Side chains at the interface of an antibody and a Sel1 repeat protein

The starting design is an antibody Fv that rests against helices of a bacterial Sel1 repeat family protein, mainly through its heavy chain (HC), with little contact from the light chain (LC). Binding effects here, like the structures, are model predictions and may not match experiment.

Target: MKSATHATSLFTAIPLSLLLLAGCSSTTQQEEQLNNPDWVMEKVEEAYKKKEYERAFHLLFPVAVAGDARAQYTLGYLYHHGFGVEKDDQQAMQWIQRAAAQGHAKAIKALKNR

Starting design: VH: QVQLVQSGAEVKKPGSSVKVSCKASGGTFDVWLISWVRQAPGQGLEWMGWILPVLKATNYAQKFQGRVIITADESSNTAYMELNSLKSEDTAVYYCAKDLQGDDDNLFSNDRDGLDIWGQGTMVTVSS VL: DIVLTQTPLSLPVSLGDQASISCRSSQSLLNSDGKNSLHWYLQKPGQSPKLLIYKASNRFSGVPDRFSGSGSGTDFTLKISRVEAEDLGVYFCSQNLQGFPITFGAGTKLELK

The two are predicted to dock like this:
């Protein structure tokens, strides 16, 4: 998901809008952070350890969609356990397969055990 | 005892193709991540790509993208590497190798422990 | 691609010497789990490479305890406490931090003086 750099009302504005409130600064920082998978995974881990599973899921999902294998495996794990999202073993397996296709070790082991 | 056994040496002309096989004796080949690594005479090691047989999923080094095709036949526990449009600089020993999967339980990281089983190598000589 | 720079490229030794080989990475190899995605291989003359050390400091099965690996982040060292004849050959460091591509150092040839 990408933030519009011109939106005053993030994610609800047409792409031509520019947000000049404090949220604009926050929006730019959020875009930079979402383009840094290592930073996002750190924040996901923090949220997960605090049992803030919905926050962990929402931080993780865009990075997984962008193709990060670590995020794909972790997202599959969240779907399997129903952490921050309704439990869904079909979604879990699909995300695990995407991670495994990129050589993710734990994802490959999960395929061995199926 | 698990081994990777490769096909024999080949002599090829420039512009042709070569296909090297790598047969696994034992193990769970379908979920092995099988890499191909080459070594020109007197030179270092160069990763070419890999395959995960159960998904037929491949990833290639950019240098070889478009010239290399890695495949696997699960019924024979055999991986193949085909290199097209051969040049003299493709003269090398070609190895297959199995990735050693890590056993770390960290949910948020990808953990692999290097290449633990190597084939014996296949010399491919490209000369006119 | 992550570049690994090995030094020295050639290391002449006498049997019984201590040997030390350096590998420097263009990027940190430290994973979020606190482990380094840096591995060491030995290729003896006429043989395939063999895994010696994985994750910077873990000896692979069957590797003598005279081999040790250390370092973190960008700087790594392989040490041999007392070189034996069977240790001669070319040592490669390798990384797989991002899954792929896998890259290797240029190698360090351990040879008799």
């Amino acid at each position: 998901m990408k933030s519009a750099t011109h939106a005053t009302s993030l994610f609800t504005a047409i792409p031509l809008s520019l947000l000049l409130l404090a949220g604009c600064s926050s929006t730019t920082q959020q875009e930079e952070q979402l383009n840094n998978p290592d930073w996002v995974m750190e924040k996901v881990e923090e949220a997960y350890k605090k049992k803030e599973y919905e926050r962990a899921f929402h931080l993780l999902f865009p990075v997984a969609v962008a193709g990060d294998a670590r995020a794909q495996y972790t997202l599959g794990y969240l779907y399997h356990h129903g952490f921050g999202v309704e439990k869904d073993d079909q979604q879990a397996m699909q995300w695990i397969q995407r991670a495994a296709a990129q050589g993710h070790a734990k994802a490959i082991k999960a395929l061995k055990n199926r | 005892q698990v081994q990777l056994v490769q096909s024999g040496a080949e002599v090829k002309k420039p512009g042709s193709s070569v296909k090297v096989s790598c047969k696994a004796s034992g193990g769970t080949f379908d979920v092995w991540l099988i890499s191909w690594v080459r070594q020109a005479p007197g030179q270092g090691l160069e990763w070419m790509g890999w395959i995960l047989p159960v998904l037929k999923a491949t990833n290639y080094a950019q240098k070889f993208q478009g010239r290399v095709i890695i495949t696997a036949d699960e019924s024979s526990n055999t991986a193949y590497m085909e290199l097209n449009s051969l040049k003299s600089e493709d003269t090398a020993v070609y190895y297959c190798a199995k990735d050693l999967q890590g056993d770390d339980d960290n949910l948020f990281s990808n953990d692999r422990d290097g290449l633990d089983i190597w084939g014996q190598g296949t010399m491919v000589t490209v000369s006119s | 691609d992550i570049v690994l720079t090995q030094t020295p490229l050639s290391l002449p030794v006498s049997l019984g010497d201590q040997a030390s080989i350096s590998c420097r990475s263009s990027q940190s190899l430290l994973n979020s789990d606190g482990k380094n995605s840096l591995h060491w291989y030995l290729q003896k003359p006429g043989q395939s490479p063999k895994l010696l050390i994985y994750k910077a400091s873990n000896r692979f099965s069957g590797v003598p305890d005279r081999f040790s690996g250390s370092g973190s982040g960008t700087d790594f060292t392989l040490k041999i406490s007392r070189v034996e004849a069977e240790d001669l050959g070319v040592y490669f460091c390798s990384q797989n931090l991002q899954g792929f591509p896998i890259t290797f150092g240029a190698g360090t040839k351990l040879e008799l003086k």

Numbering is sequential along each chain, and residues without HC or LC belong to the target. The first two HC loops cover the stretch from Q97 to K112. The long third loop runs past H104, A105 and K106 and reaches Y48 and its neighbours. Each candidate is compared with the template, the best design so far.

What does HC L55->M + HC F108->Y do, given that the leucine touches Q97, A100, A101 and L111, and the phenylalanine M41, V44, E45, Y48 and T74? Predicted binding is far weaker, and the candidate cannot be placed reliably. The flexible methionine or the added hydroxyl may fit poorly, but their effects cannot be separated.

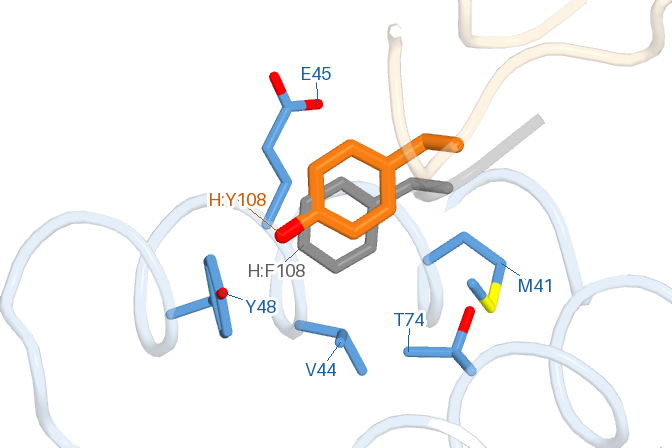
HC F108->Y beside M41, V44, E45, Y48 and T74, with the old side chain gray, the new one orange and target residues blue. Each close-up shows one of several predicted models, with close polar atoms joined by dashes; the text goes by what most predictions agree on, which may be fewer bonds.

HC W50 meets Q102 and G103, while HC L52 meets A100 and I108. How does HC W50->H + HC L52->M + HC F108->H fare? The modelled interface deteriorates sharply, leaving no dependable placement. Both histidines are smaller and more polar than the rings they replace, which may cost nonpolar contact, though no replacement is isolated.

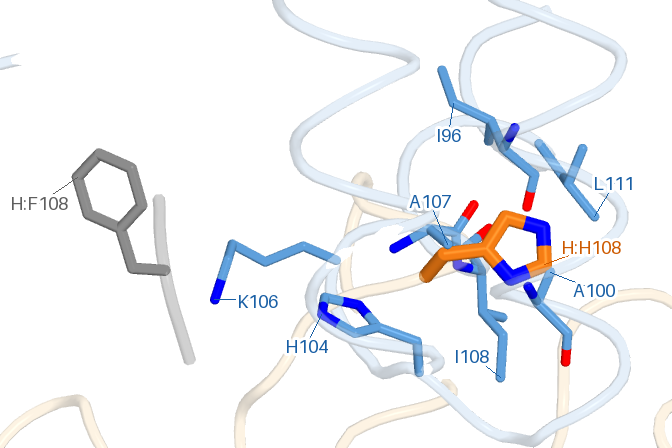
HC F108->H, laid onto the template's pose, with I96, A100, H104, K106, A107, I108 and L111.

What happens with HC L55->F alone, at the contact with Q97, A100, A101 and L111? There is a large predicted loss, and the pose becomes uncertain. A rigid ring probably cannot nestle against this helix as the branched leucine does.

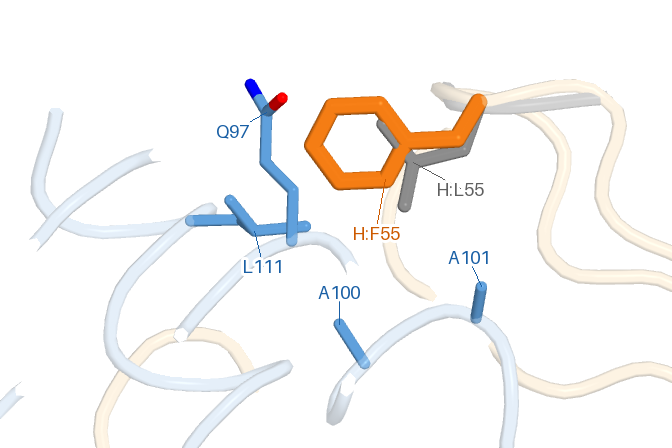
HC L55->F, laid onto the template's pose, with Q97, A100, A101 and L111.

HC N110 touches H104 and hydrogen-bonds to the backbone of A105. What follows from HC N110->I? Predicted binding is weaker. The isoleucine touches R70 and H104 and bonds to A105 through its own backbone, but HC L107 loses its hydrogen bond to T74, and contacts with M41 and L111 lapse. A branched, nonpolar side chain may suit this polar spot poorly.

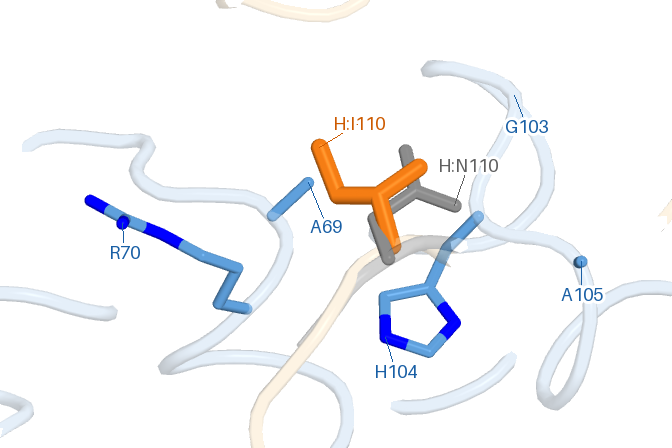
HC N110->I with A69, R70, G103, H104 and A105.

What about HC N110->E + HC R112->N, which changes that asparagine along with an arginine resting on A105? The modelled interface improves, and this becomes the template. HC E110 lies against R70, while HC N112 keeps the A105 contact and hydrogen-bonds to the G103 and A105 backbones. The salt bridge to K106 passes from HC D104 to HC D111. The new bonds and a more negative loop facing basic residues plausibly help, but neither replacement can claim the gain alone.

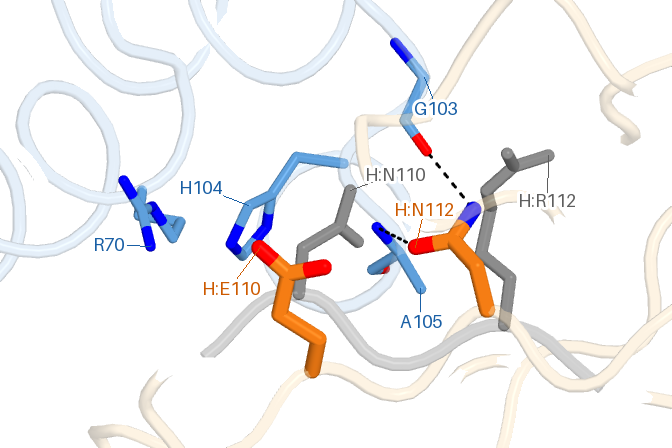
HC N110->E + HC R112->N with R70, G103, H104 and A105.

HC F108 now touches V44, E45, Y48 and T74. What is the effect of HC F108->S? A large predicted loss follows, with no trustworthy binding arrangement. Serine is probably too small and polar to cover the surface the ring occupied.

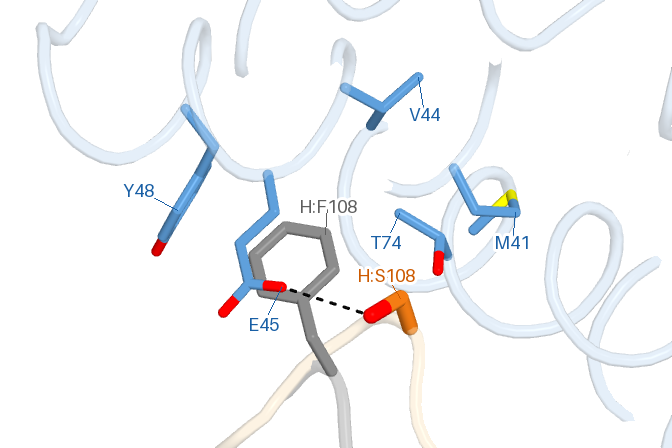
HC F108->S with M41, V44, E45, Y48 and T74.

And HC F108->W, against the same residues? Predicted binding is weaker, although the design keeps a defined pose. Tryptophan reaches the same partners, but HC D104 loses its hydrogen bond to K106 and HC D111 its salt bridge, while HC S109 gains a bond there. The larger ring may be accommodated only by shifting the loop.

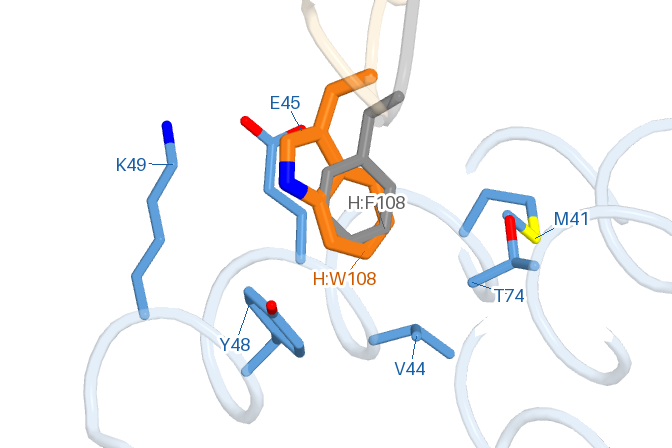
HC F108->W with M41, V44, E45, Y48, K49 and T74.

In the template, HC V31 touches only K112. How does HC V31->Y compare? It brings a predicted gain and is carried forward. Tyrosine contacts both L111 and K112, probably because its ring reaches farther and can lie along the leucine and the lysine's hydrocarbon stem.

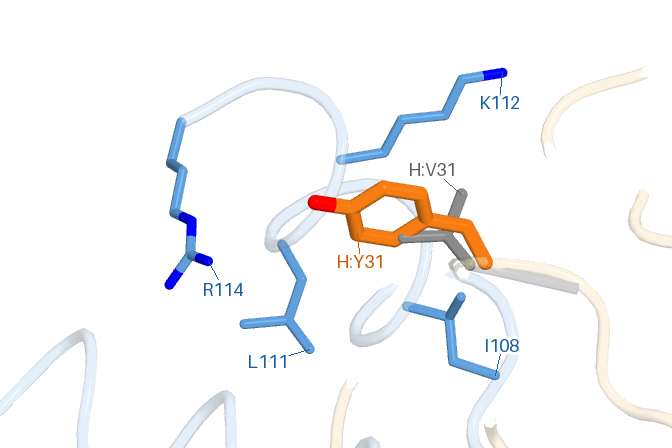
HC V31->Y with I108, L111, K112 and R114.

HC W50 now rests on G103, HC L52 on A100 and I108, and HC F108 on V44, E45 and Y48. What comes of HC W50->D + HC L52->M + HC F108->W? Predicted binding is much weaker, and the placement is unreliable. HC F108->W was already unfavorable alone, and swapping the ring over G103 for a small charged group may add to the cost.

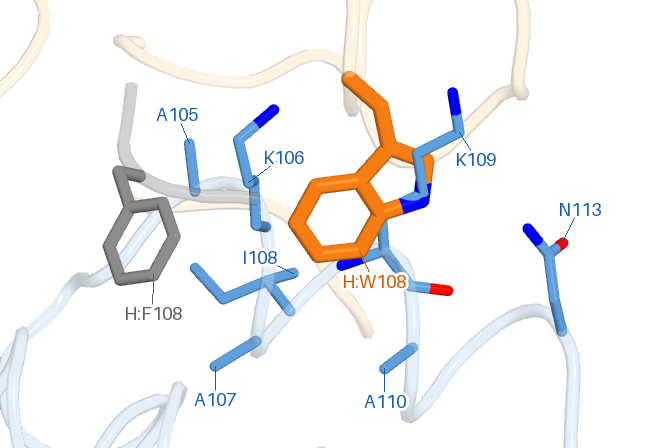
HC F108->W, laid onto the template's pose, with A105, K106, A107, I108, K109, A110 and N113.

HC L100 has no consistent target contact, HC Q101 touches A105, and LC S32 hydrogen-bonds to R70. Where does HC L100->F + HC Q101->F + LC S32->T lead? The modelled interface improves, and all three replacements enter the template. HC F101 spreads across A105, I108 and K109, and LC T32 keeps the R70 bond while also touching D38. HC D111 gains a salt bridge to K109, whereas HC F100 still makes no lasting contact. Broader packing is a likely reason, though the individual contributions are unknown.

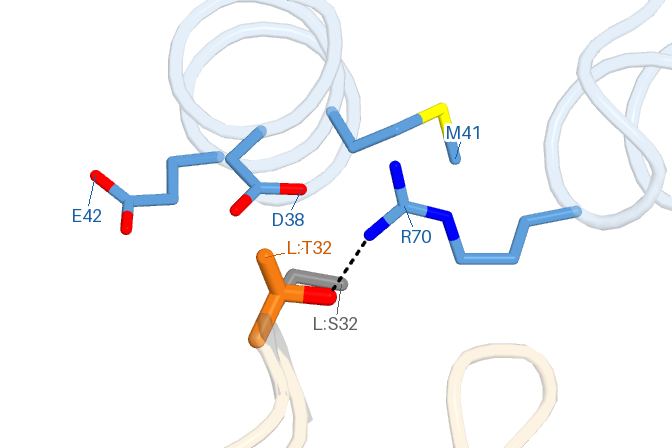
LC S32->T with D38, M41, E42 and R70.

HC L33 sits against G103 and I108. What does HC L33->R change? The result is a large predicted loss. Arginine keeps those contacts and hydrogen-bonds to the G103 backbone, but HC N112 loses its bonds to G103 and A105. The long, charged side chain seems to compete with the asparagine, so its new bond comes at a price.

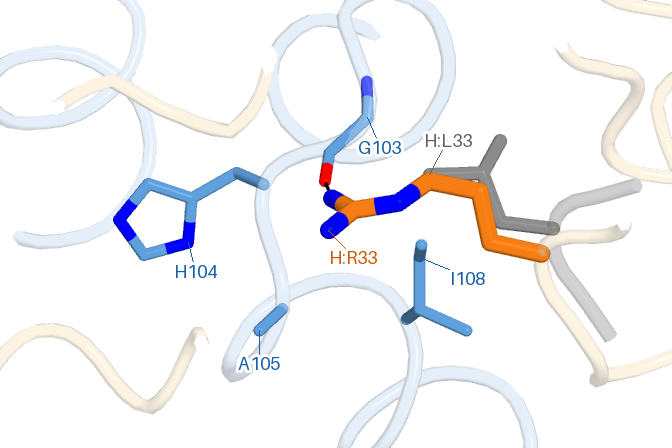
HC L33->R with G103, H104, A105 and I108.

HC N106 hydrogen-bonds to K106 through its own backbone. How does HC N106->A turn out? Predicted binding is essentially unchanged, and the template stays. Alanine makes the same bond, and HC F108 picks up M41. The side chain probably matters little because the main chain supplies the contact.

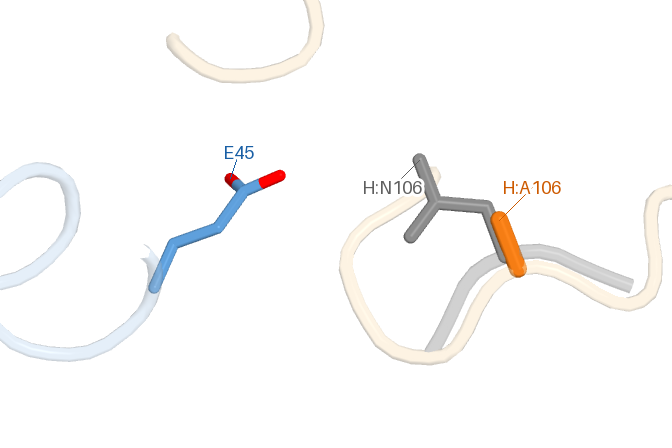
HC N106->A with E45.

What of HC W50->N + HC F108->E, at the rings touching G103 and the V44, E45 and Y48 patch, respectively? The modelled interface deteriorates badly, and no convincing pose emerges. Both aromatic surfaces are gone, and the glutamate may also repel E45, so either replacement could be responsible.

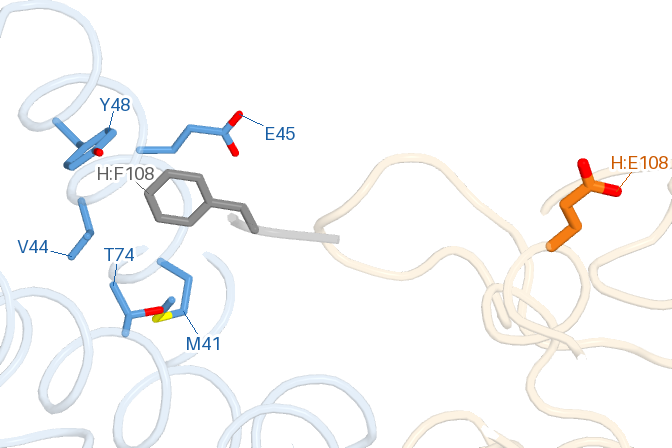
HC F108->E, laid onto the template's pose, with M41, V44, E45, Y48 and T74.

HC D111 lies against K106 and forms salt bridges with K106 and K109. What does HC D111->G do? It gives a predicted loss. Glycine only grazes A105, and LC T32 loses its bond to R70. Removing the charge that pairs with the lysines is the likely cause, perhaps along with a looser loop.

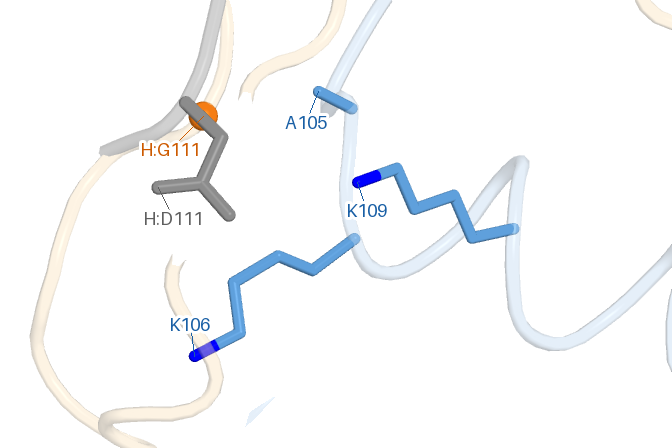
HC D111->G with A105, K106 and K109.

How does HC L33->F + HC F101->M fare, when the leucine touches G103 and I108 and the phenylalanine A105, I108 and K109? Predicted binding is far weaker, with the pose left in doubt. A ring at HC position 33 may crowd the site, and methionine may cover the helix less well, but this candidate cannot distinguish the two.

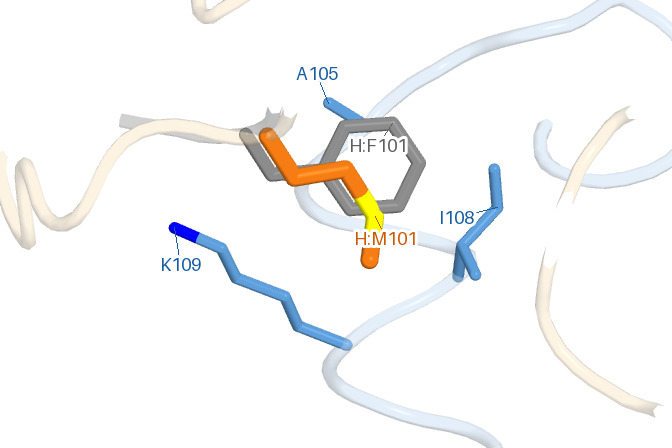
HC F101->M with A105, I108 and K109.

The best design overall carries HC V31->Y + HC L100->F + HC Q101->F + HC N110->E + HC R112->N + LC S32->T. Its predicted binding is much stronger than that of the starting design, and its interface is modelled with confidence.

Final design: VH: QVQLVQSGAEVKKPGSSVKVSCKASGGTFDYWLISWVRQAPGQGLEWMGWILPVLKATNYAQKFQGRVIITADESSNTAYMELNSLKSEDTAVYYCAKDFFGDDDNLFSEDNDGLDIWGQGTMVTVSS VL: DIVLTQTPLSLPVSLGDQASISCRSSQSLLNTDGKNSLHWYLQKPGQSPKLLIYKASNRFSGVPDRFSGSGSGTDFTLKISRVEAEDLGVYFCSQNLQGFPITFGAGTKLELK

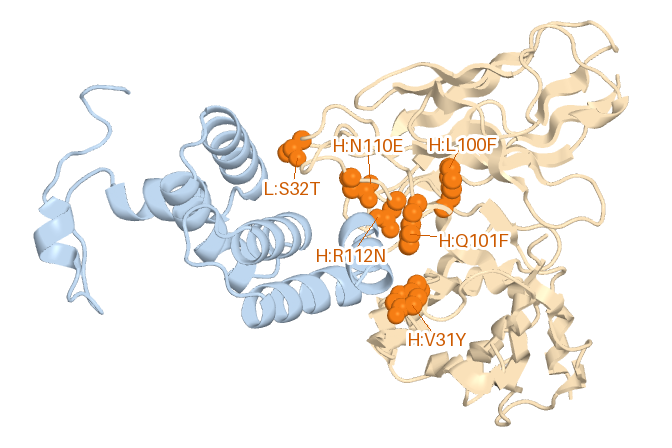
The whole final complex, with the target pale blue, the binder pale orange and side chains that differ from the start as orange spheres.

For this target, the predictions favor nonpolar side chains of well-matched size on the helical surfaces. HC F108 suits the V44, E45 and Y48 patch better than serine or tryptophan, with HC L107 alongside on Y48, Y73 and Y77. Leucine is preferred at HC positions 33 and 55, facing the stretch from Q97 to L111, and tyrosine at HC position 31, over L111 and K112. HC W50, HC L52 and HC F101 also cover this stretch, though they were changed only in combinations.

Among polar contacts, the predictions favor an acid at HC position 111 for K106 and K109, and the pairing of HC E110 near R70 with HC N112 on the G103 and A105 backbones. HC position 106 tolerates alanine. They argue against a ring at HC position 55, arginine at HC position 33, isoleucine at HC position 110, glycine at HC position 111, and shrinking or enlarging the ring at HC position 108.